Practice with an Fv against a LysR-family transcriptional regulator

The binder covers a mostly helical face of its target, a stretch of a LysR-family transcriptional regulator from Bacillota. Regulators of this family typically bind DNA through a helix-turn-helix domain near the N-terminus. The face is rich in acidic side chains, broken up by arginines, aromatic residues and a short strand edge. The binder is an antibody Fv, with chains VH and VL. Every structure and every outcome below is computed; none has been tested in the laboratory.

Target sequence: MDTRDLRCFRLVYEEGSINKAAGELFITPQGLRRIIRKLEYEFQAVLFERTSTGTIPTEYGDYLYTHSRELLYHMENIK
Starting design: VH: QVQLVESGGGVVQPGRSLRLSCAASGFTFSNYDMHWIRQSPGKGLEWVAIIFRLGFLKYYADSVKGRFTISRDNSKNTLYLQMNSLRAEDTAVYYCAKLPNPGGGYPYVMGVWGQGTTVTVSS VL: DIQMTQSPSTLSTSVGDRVTITCRASQSIYYYLAWYQQKPGKAPKLLIYKASKLESGVPSRFSGSGSGTEFTLTISSLQPDDFATYYCQQSYLGATFGQGTKLEIK

Folding the sequences together gives this model.
């Protein structure tokens, strides 16, 4: 898991759509799903639910979204 | 139409408690994260607290941690703020607000605001 | 805390003018910036979020730009209804508001 994976997760959260987020990242939707699944394995938690209208975060997704801000902030300050 | 109506404000002495309510209508309340924000002449706009849609995750501004508790009752479409150990610097107009979008999106963006309720803490 | 500083504090201007208000963050907030309009006696109204995304129902004369630490709100041709106080707000680490910019009739 690295900061790129967290940024990908955050964009899926913000857009509510794997397809939209993948488009903004200039990667395939399949590639983005793989990144999300990798994070889910690393955290041992389901981060998103598929619905008829899009992708909605679970409570674990909400937790990761809020706390990944602090992680990304600290990594930025190391540079 | 989306409506948020705050109530429960008033004039109280330092050290006392108040409970604010925010009645919501015109949207599916249980799908939205909710905020309290306050505004005073001295400090301007100040974020107070967030509660996420499921009611489990809550976060507070440092100035109110340990004294204020945010809560929600999704069956009543109501958001609450329990304010204990009130201080003069808590004097403000208190607003509730909902996010622009249901679940996900930008949880720290305040989409629709209520009209506010005034809390005055003075001796 | 991430501090947000707006400039100018007050701007005197005329209907039809192009108006620019600046907001600076004390550290990078990427694109996590919102703008609000507030009229006396009223609650704030969301204008822009994600630095440049216009909220539904907001007139297209409002636009936002910037990223990182420097952001601007632009009103391309000021209307009488636009005289108000404007606030920026970072939404990256919690929520912190700027002190406001009051837009007045010249």
């Amino acid at each position: 898991m690295d900061t790129r994976d967290l940024r990908c997760f955050r964009l899926v959260y913000e857009e509510g759509s794997i397809n939209k987020a993948a488009g903004e990242l200039f990667i395939t939707p399949q590639g983005l799903r793989r990144i999300i699944r990798k994070l889910e394995y690393e955290f041992q938690a389901v981060l998103f639910e598929r619905t008829s209208t899009g992708t909605i975060p679970t409570e674990y997704g909400d937790y990761l979204y809020t706390h990944s801000r602090e992680l990304l902030y600290h990594m930025e300050n190391i540079k | 139409q989306v409506q948020l109506v705050e109530s429960g404000g008033g004039v109280v002495q330092p050290g006392r408690s108040l409970r604010l309510s925010c009645a919501a209508s015109g949207f599916t309340f249980s799908n939205y994260d909710m905020h309290w924000i306050r505004q005073s002449p001295g400090k301007g706009l100040e974020w107070v607290a967030i509660i996420f849609r499921l009611g489990f995750l809550k976060y507070y501004a440092d100035s109110v941690k340990g004294r204020f508790t945010i809560s929600r009752d999704n069956s009543k479409n109501t958001l609450y703020l329990q304010m204990n150990s009130l201080r003069a610097e808590d004097t403000a107009v208190y607003y509730c607000a909902k996010l622009p979008n249901p679940g996900g999106g930008y949880p720290y963006v305040m989409g629709v605001w209520g009209q506010g309720t005034t809390v005055t803490v003075s001796s | 805390d991430i501090q947000m500083t707006q400039s100018p504090s007050t701007l005197s201007t005329s209907v039809g003018d192009r108006v620019t208000i600046t907001c600076r963050a004390s550290q990078s907030i990427y694109y996590y910036l919102a703008w609000y309009q507030q009229k006396p006696g009223k609650a704030p109204k969301l204008l822009i979020y994600k630095a440049s995304k216009l909220e539904s129902g907001v007139p297209s004369r409002f636009s936002g730009s910037g990223s990182g630490t420097e952001f601007t709100l632009t009103i391309s041709s000021l209307q009488p209804d636009d005289f108000a106080t404007y606030y920026c707000q970072q939404s990256y680490l919690g929520a912190t508001f700027g002190q406001g910019t009051k837009l007045e009739i010249k």

Residues are numbered sequentially along each chain. In the starting model, VH F52, L57 and Y59 (CDR-H2) lie against target D62, Y63, T66 and H67. VH G105, Y106 and P107 (CDR-H3) meet target Y13, E14 and Y65. VL Y31 and Y32 (CDR-L1) reach target E14, VL K50 (CDR-L2) faces target E15 and E24, and VL Y92 and L93 (CDR-L3) rest on target R69. Each variant below is compared with the working design, which at first is this one.

Is the pair VH F52->V (CDR-H2) and VL L93->V (CDR-L3) expected to increase the affinity of the binder for the target?
Result: No; a large decrease is expected, and the working design stands. F52 had covered target D62 and L93 had covered target R69. The variant's predicted placement is too uncertain to read new contacts from. Both substitutions shorten a hydrophobic side chain, so lost contact area may contribute, but the pair doesn't show which one matters.

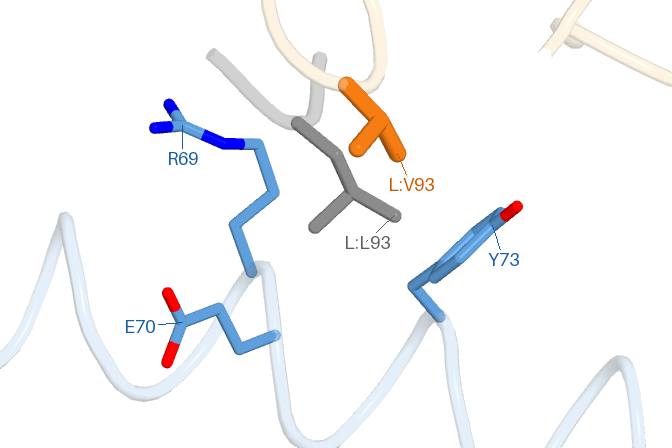
VL L93->V, with the old side chain in gray, the new one in orange and target residues R69, E70 and Y73 in blue. Each close-up shows one of several predicted models, with close polar atoms joined by dashes; some don't hold up in repeat predictions, and the text doesn't count them.

Does the VL L93->T variant show enhanced predicted affinity over the working design?
Result: No, it is predicted to be comparable, and the working design stands. T93 still rests against target R69, as L93 did. The retained contact probably explains the small effect: at this spot, a smaller and more polar side chain seems to serve about as well as leucine.

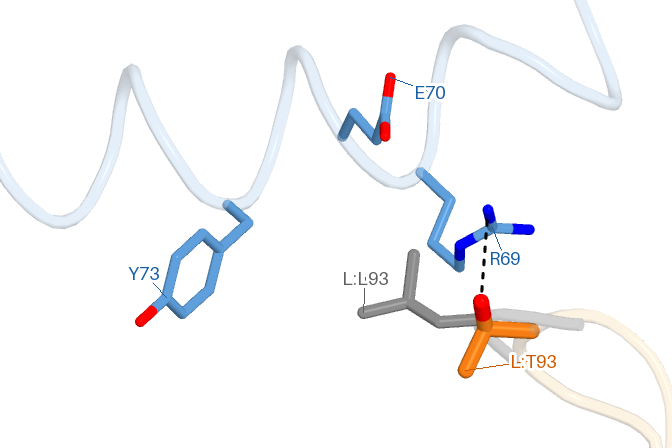
VL L93->T beside target residues R69, E70 and Y73.

I'd be much obliged if you could tell me whether VH D33->N (CDR-H1) together with VL L93->K improves the predicted affinity of this binder for the target.
Result: Yes, predicted affinity improves, and both substitutions are carried forward. K93 gives up L93's contact with target R69 and forms a salt bridge with target E70. Position 33 has no steady target contact before or after. Elsewhere, VH R53 gains a salt bridge with target E49 and contact with I56, while VL Y31 loses its packing against target E14 and VL Y32 its hydrogen bond to R10. A positive charge beside an acidic residue is a plausible source of the gain, though D33->N may share in it.

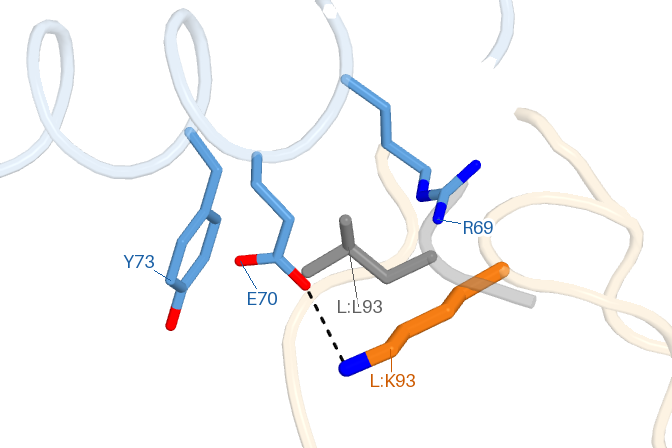
VL L93->K beside target residues R69, E70 and Y73.

True or false: VL Y92->D (CDR-L3) makes the binder a weaker predicted binder of the target.
Result: False; it is predicted to become a stronger binder, and D92 is carried forward. Y92 lay against target R69. D92 keeps that contact and adds a salt bridge with the same arginine, so opposite charges likely account for the gain. The model also regains the hydrogen bond from VL Y32 to target R10, and VH F52 and Y59 both pick up contacts with target T66.

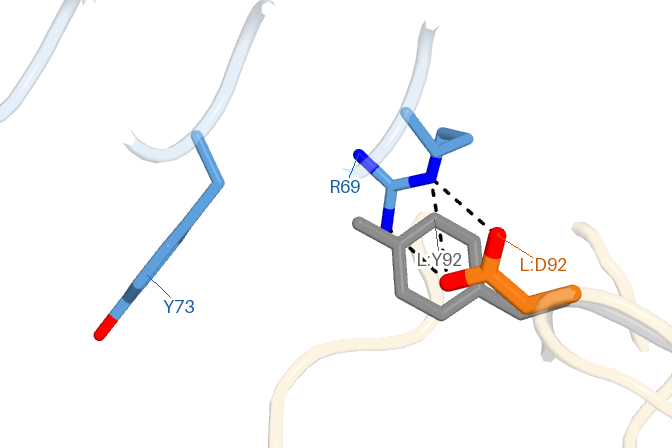
VL Y92->D beside target residues R69 and Y73.

Predict the direction in which VH Y59->F (CDR-H2) and VL D92->K, made together, shift affinity for the target.
Result: Downward; predicted affinity drops by a large margin, and the working design stands. F59 still touches target T66 but loses Y59's hydrogen bond to it and the contact with H67. K92 still lies against target R69, but the salt bridge is gone. Placing a positive charge by an arginine is probably unfavorable, and phenylalanine has no hydroxyl for the lost hydrogen bond. The two effects can't be separated here.

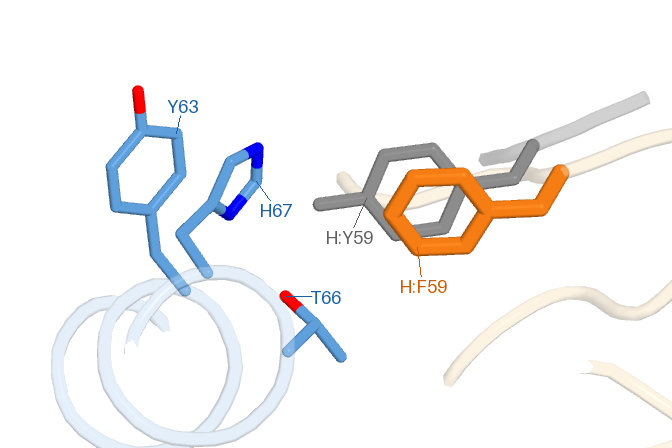
VH Y59->F beside target residues Y63, T66 and H67.

Is VH F56->S (CDR-H2) expected to increase the affinity of the binder for the target?
Result: No; no real change is expected, and the working design stands. F56 made only marginal contact with target E59. S56 forms a hydrogen bond to that residue, and VH L54 now rests against it too. Since these additions bring no predicted benefit, they may be worth little at this edge, or be offset by something the contacts don't show.

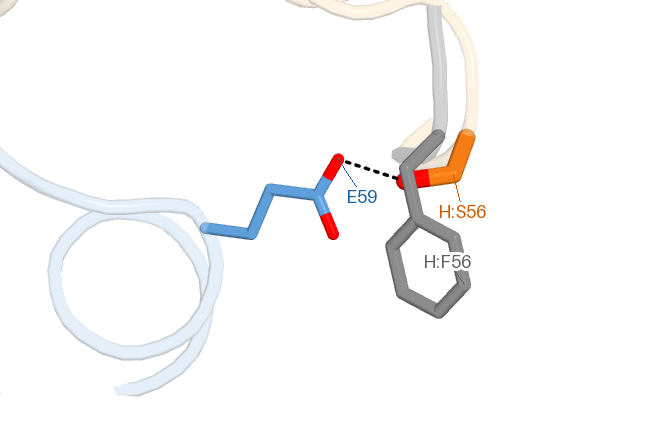
VH F56->S beside target residue E59.

Does the variant carrying VH G104->A (CDR-H3) and VL Y32->I (CDR-L1) show enhanced predicted affinity over the working design?
Result: No, it is predicted to be greatly diminished, and the working design stands. Y32 made hydrogen bonds to target R10 and E14 and lay against E14; I32 only grazes E14. A104, like G104, has only slight contacts. New hydrogen bonds elsewhere, including one from VL Y30 to target E76, don't make up the difference. Isoleucine can't replace tyrosine's polar contacts, a likely part of the loss, but G104->A could also contribute.

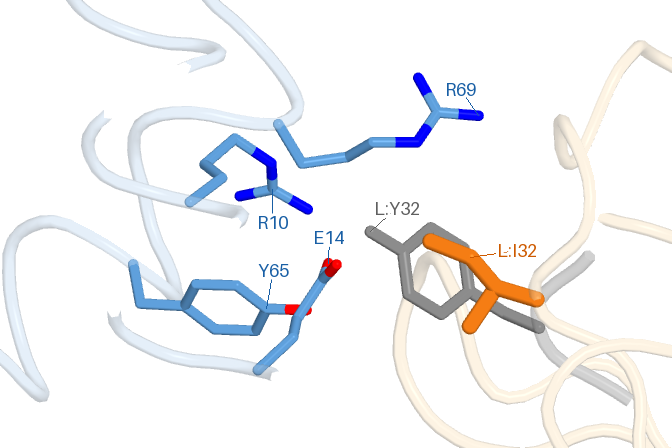
VL Y32->I beside target residues R10, E14, Y65 and R69.

I'd be much obliged if you could tell me whether VH F52->E improves the predicted affinity of this binder for the target.
Result: No, predicted affinity drops by a large margin, and the working design stands. F52 had lain against target D62 and T66. E52 instead sets a negative charge near D62, and VH Y59 loses its hydrogen bond to T66 and its contact with H67. Repulsion between like charges, along with the loss of an aromatic surface, is the likely reason.

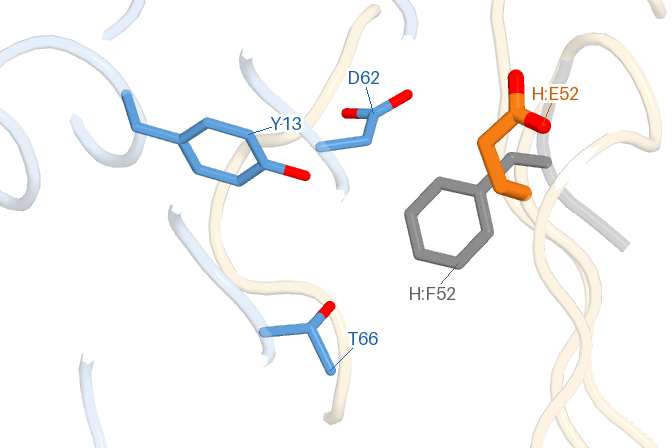
VH F52->E beside target residues Y13, D62 and T66.

True or false: VL Y32->R makes the binder a weaker predicted binder of the target.
Result: True; it is predicted to become weaker, and the working design stands. R32 forms a salt bridge with target E14 but also sits close to R10, which Y32 had met through a hydrogen bond. VH F52 and Y59 lose contacts with target T66 as well. The clash of like charges near R10 probably outweighs the new bridge.

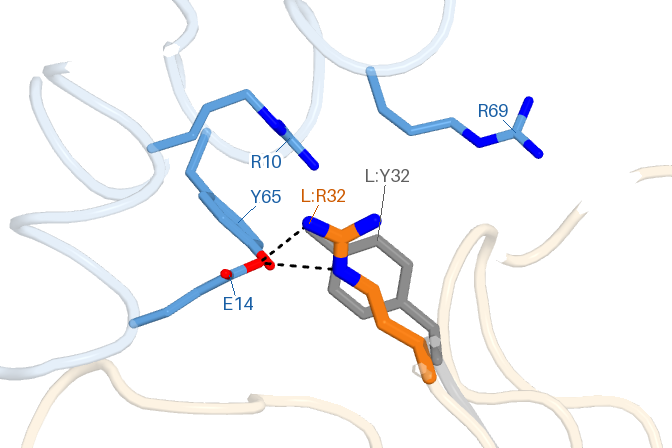
VL Y32->R beside target residues R10, E14, Y65 and R69.

Predict the direction in which VH L57->I (CDR-H2) and VL K50->D (CDR-L2), made together, shift affinity for the target.
Result: Downward; predicted affinity drops by a large margin, and the working design stands. L57 had rested on target D62 and Y63, and K50 had formed a salt bridge with E15. The variant's modelled placement is too uncertain to say what replaces them. Turning a positive charge negative opposite a glutamate is a likely contributor, but the share due to L57->I is unknown.

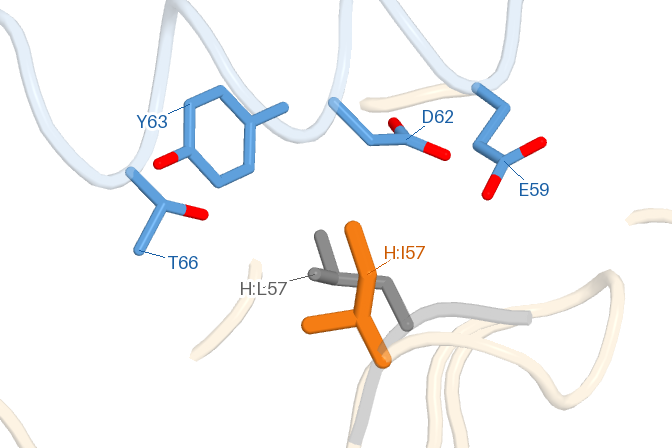
VH L57->I beside target residues E59, D62, Y63 and T66.

Is the pair VH Y106->F (CDR-H3) and VL Y31->L (CDR-L1) expected to increase the affinity of the binder for the target?
Result: No; no real change is expected, and the working design stands. F106 keeps Y106's contact with target E14. L31 loses Y31's hydrogen bond to E14 and has no steady contact of its own, and the salt bridge from VL K50 to target E15 disappears too. The contacts alone don't explain why these losses appear to cost so little.

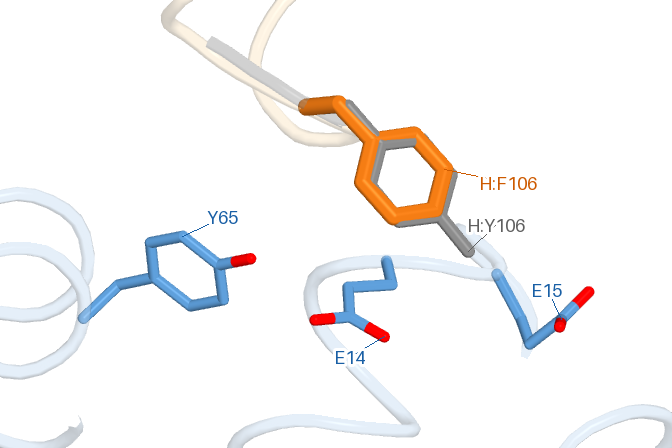
VH Y106->F beside target residues E14, E15 and Y65.

Does the variant carrying VH L99->A (CDR-H3) and VL S91->A (CDR-L3) show enhanced predicted affinity over the working design?
Result: Yes, it is predicted to be enhanced, and both substitutions are carried forward. Neither position has a steady target contact before or after. Elsewhere, VH Y59 gains a hydrogen bond to target H67 and VL Y31 again rests against E14. How two small side chains away from the target lead to this isn't clear from the contacts, nor is which one matters.

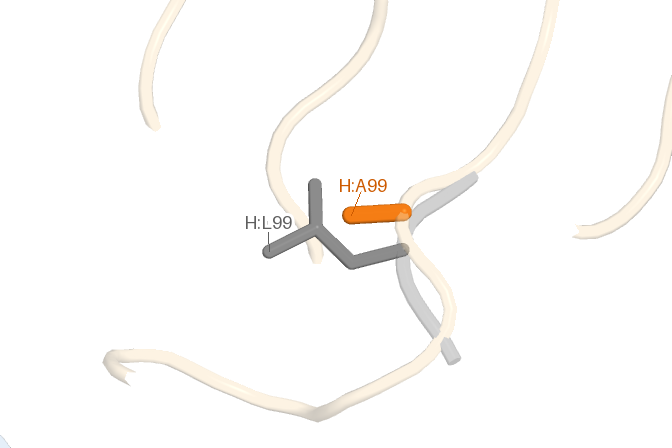
VH L99->A, with no target residue close enough to be drawn.

I'd be much obliged if you could tell me whether VL S28->Y (CDR-L1) improves the predicted affinity of this binder for the target.
Result: No, predicted affinity is steady, and the working design stands. S28 made only slight contact with target R69. Y28 forms a hydrogen bond to R69 through its backbone, so the large new side chain itself adds no listed contact, which may be why nothing is gained.

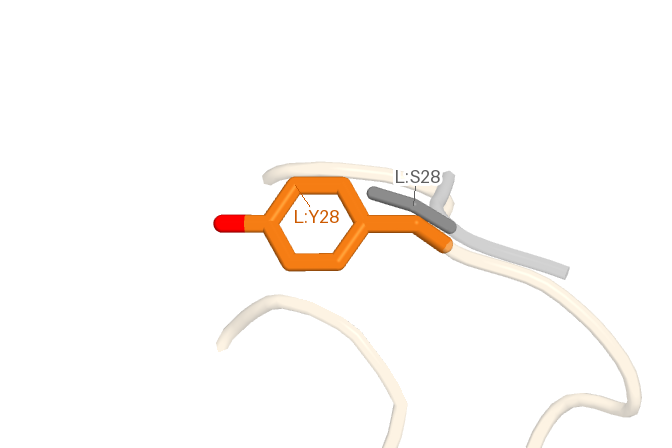
VL S28->Y, with no target residue close enough to be drawn.

True or false: VH G104->R and VH Y106->P (both CDR-H3), made together, make the binder a weaker predicted binder of the target.
Result: True; it is predicted to become weaker, and the working design stands. R104 makes only slight contact with target E14. P106 leaves E14 for Y65. Neighboring G105 trades its backbone pairing with target Y13 for one with E14, and the contact of VH F52 with T66 and the hydrogen bond of VL Y31 to E14 are lost. Swapping a large aromatic residue for proline may disturb this loop, but the pair doesn't isolate it.

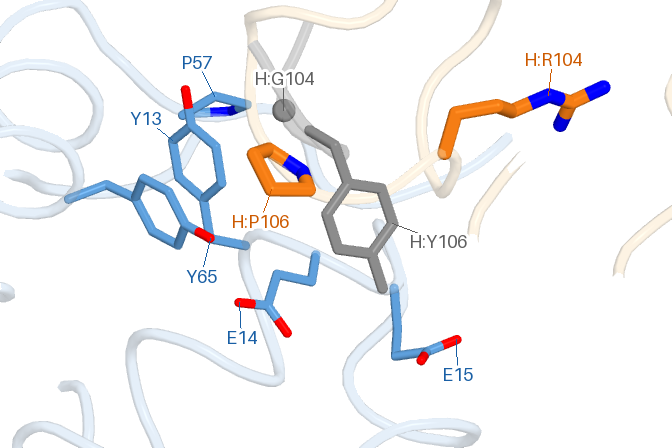
VH G104->R and VH Y106->P beside target residues Y13, E14, E15, P57 and Y65.

Predict the direction in which VH G105->I (CDR-H3) shifts affinity for the target.
Result: Downward; predicted affinity drops by a large margin, and the working design stands. G105 had paired backbone to backbone with target Y13. I105 loses that pairing and lies against target E14 and G16 instead. The added bulk probably doesn't suit this close approach.

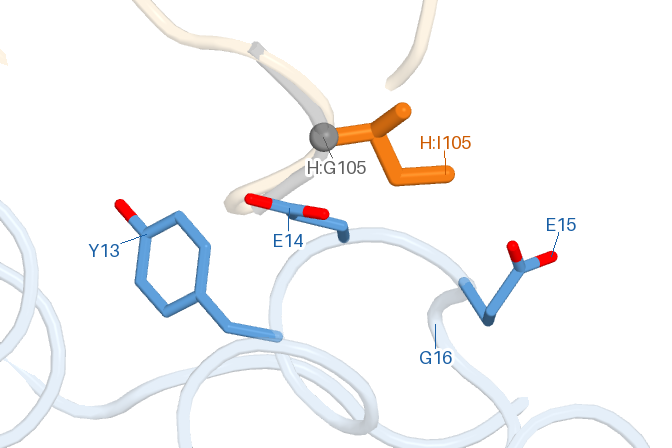
VH G105->I beside target residues Y13, E14, E15 and G16.

The best design overall is therefore the starting one with VH D33->N and L99->A and VL L93->K, Y92->D and S91->A. Its predicted affinity is far better than the start's, and its modelled interface is confident.

Final design: VH: QVQLVESGGGVVQPGRSLRLSCAASGFTFSNYNMHWIRQSPGKGLEWVAIIFRLGFLKYYADSVKGRFTISRDNSKNTLYLQMNSLRAEDTAVYYCAKAPNPGGGYPYVMGVWGQGTTVTVSS VL: DIQMTQSPSTLSTSVGDRVTITCRASQSIYYYLAWYQQKPGKAPKLLIYKASKLESGVPSRFSGSGSGTEFTLTISSLQPDDFATYYCQQADKGATFGQGTKLEIK

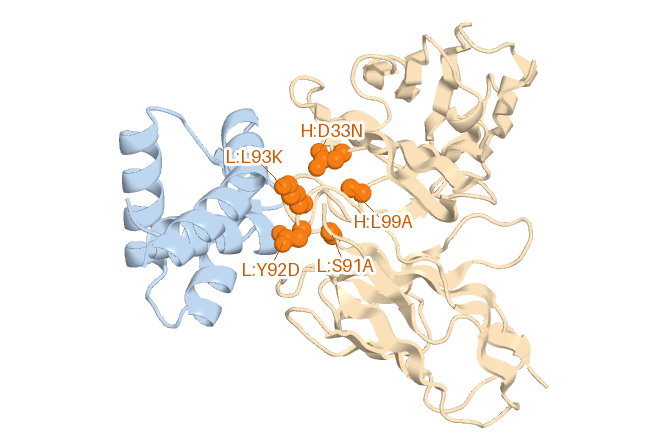
The whole final complex, with the target in pale blue, the binder in pale orange and the side chains that differ from the start as orange spheres.

What does this target want from a binder? The predictions favor matching its charges residue by residue. Opposite target R69, VL position 92 does best with an acidic side chain. VL 93 tolerates threonine and may profit from lysine near target E70, although that gain came with D33->N and the bridge isn't among the final design's main contacts. VL 50 probably should not be acidic near target E15, but its salt bridge can vanish without a predicted cost.

At VH 52, the predictions favor a large aromatic side chain against target D62 and T66, and a negative charge there is to be avoided. VL 32 favors tyrosine, which can serve target R10 and E14 together; arginine does worse, and isoleucine did much worse in a paired variant. VH 105 favors glycine, which leaves room for backbone pairing with target Y13. VH 59 as tyrosine, VH 57 as leucine and VH 106 as an aromatic are sensible to keep, though the evidence for each comes from paired substitutions. Finally, a new hydrogen bond is no guarantee of a gain, as VH F56->S and VL S28->Y show, and a gain can come from positions that never touch the target.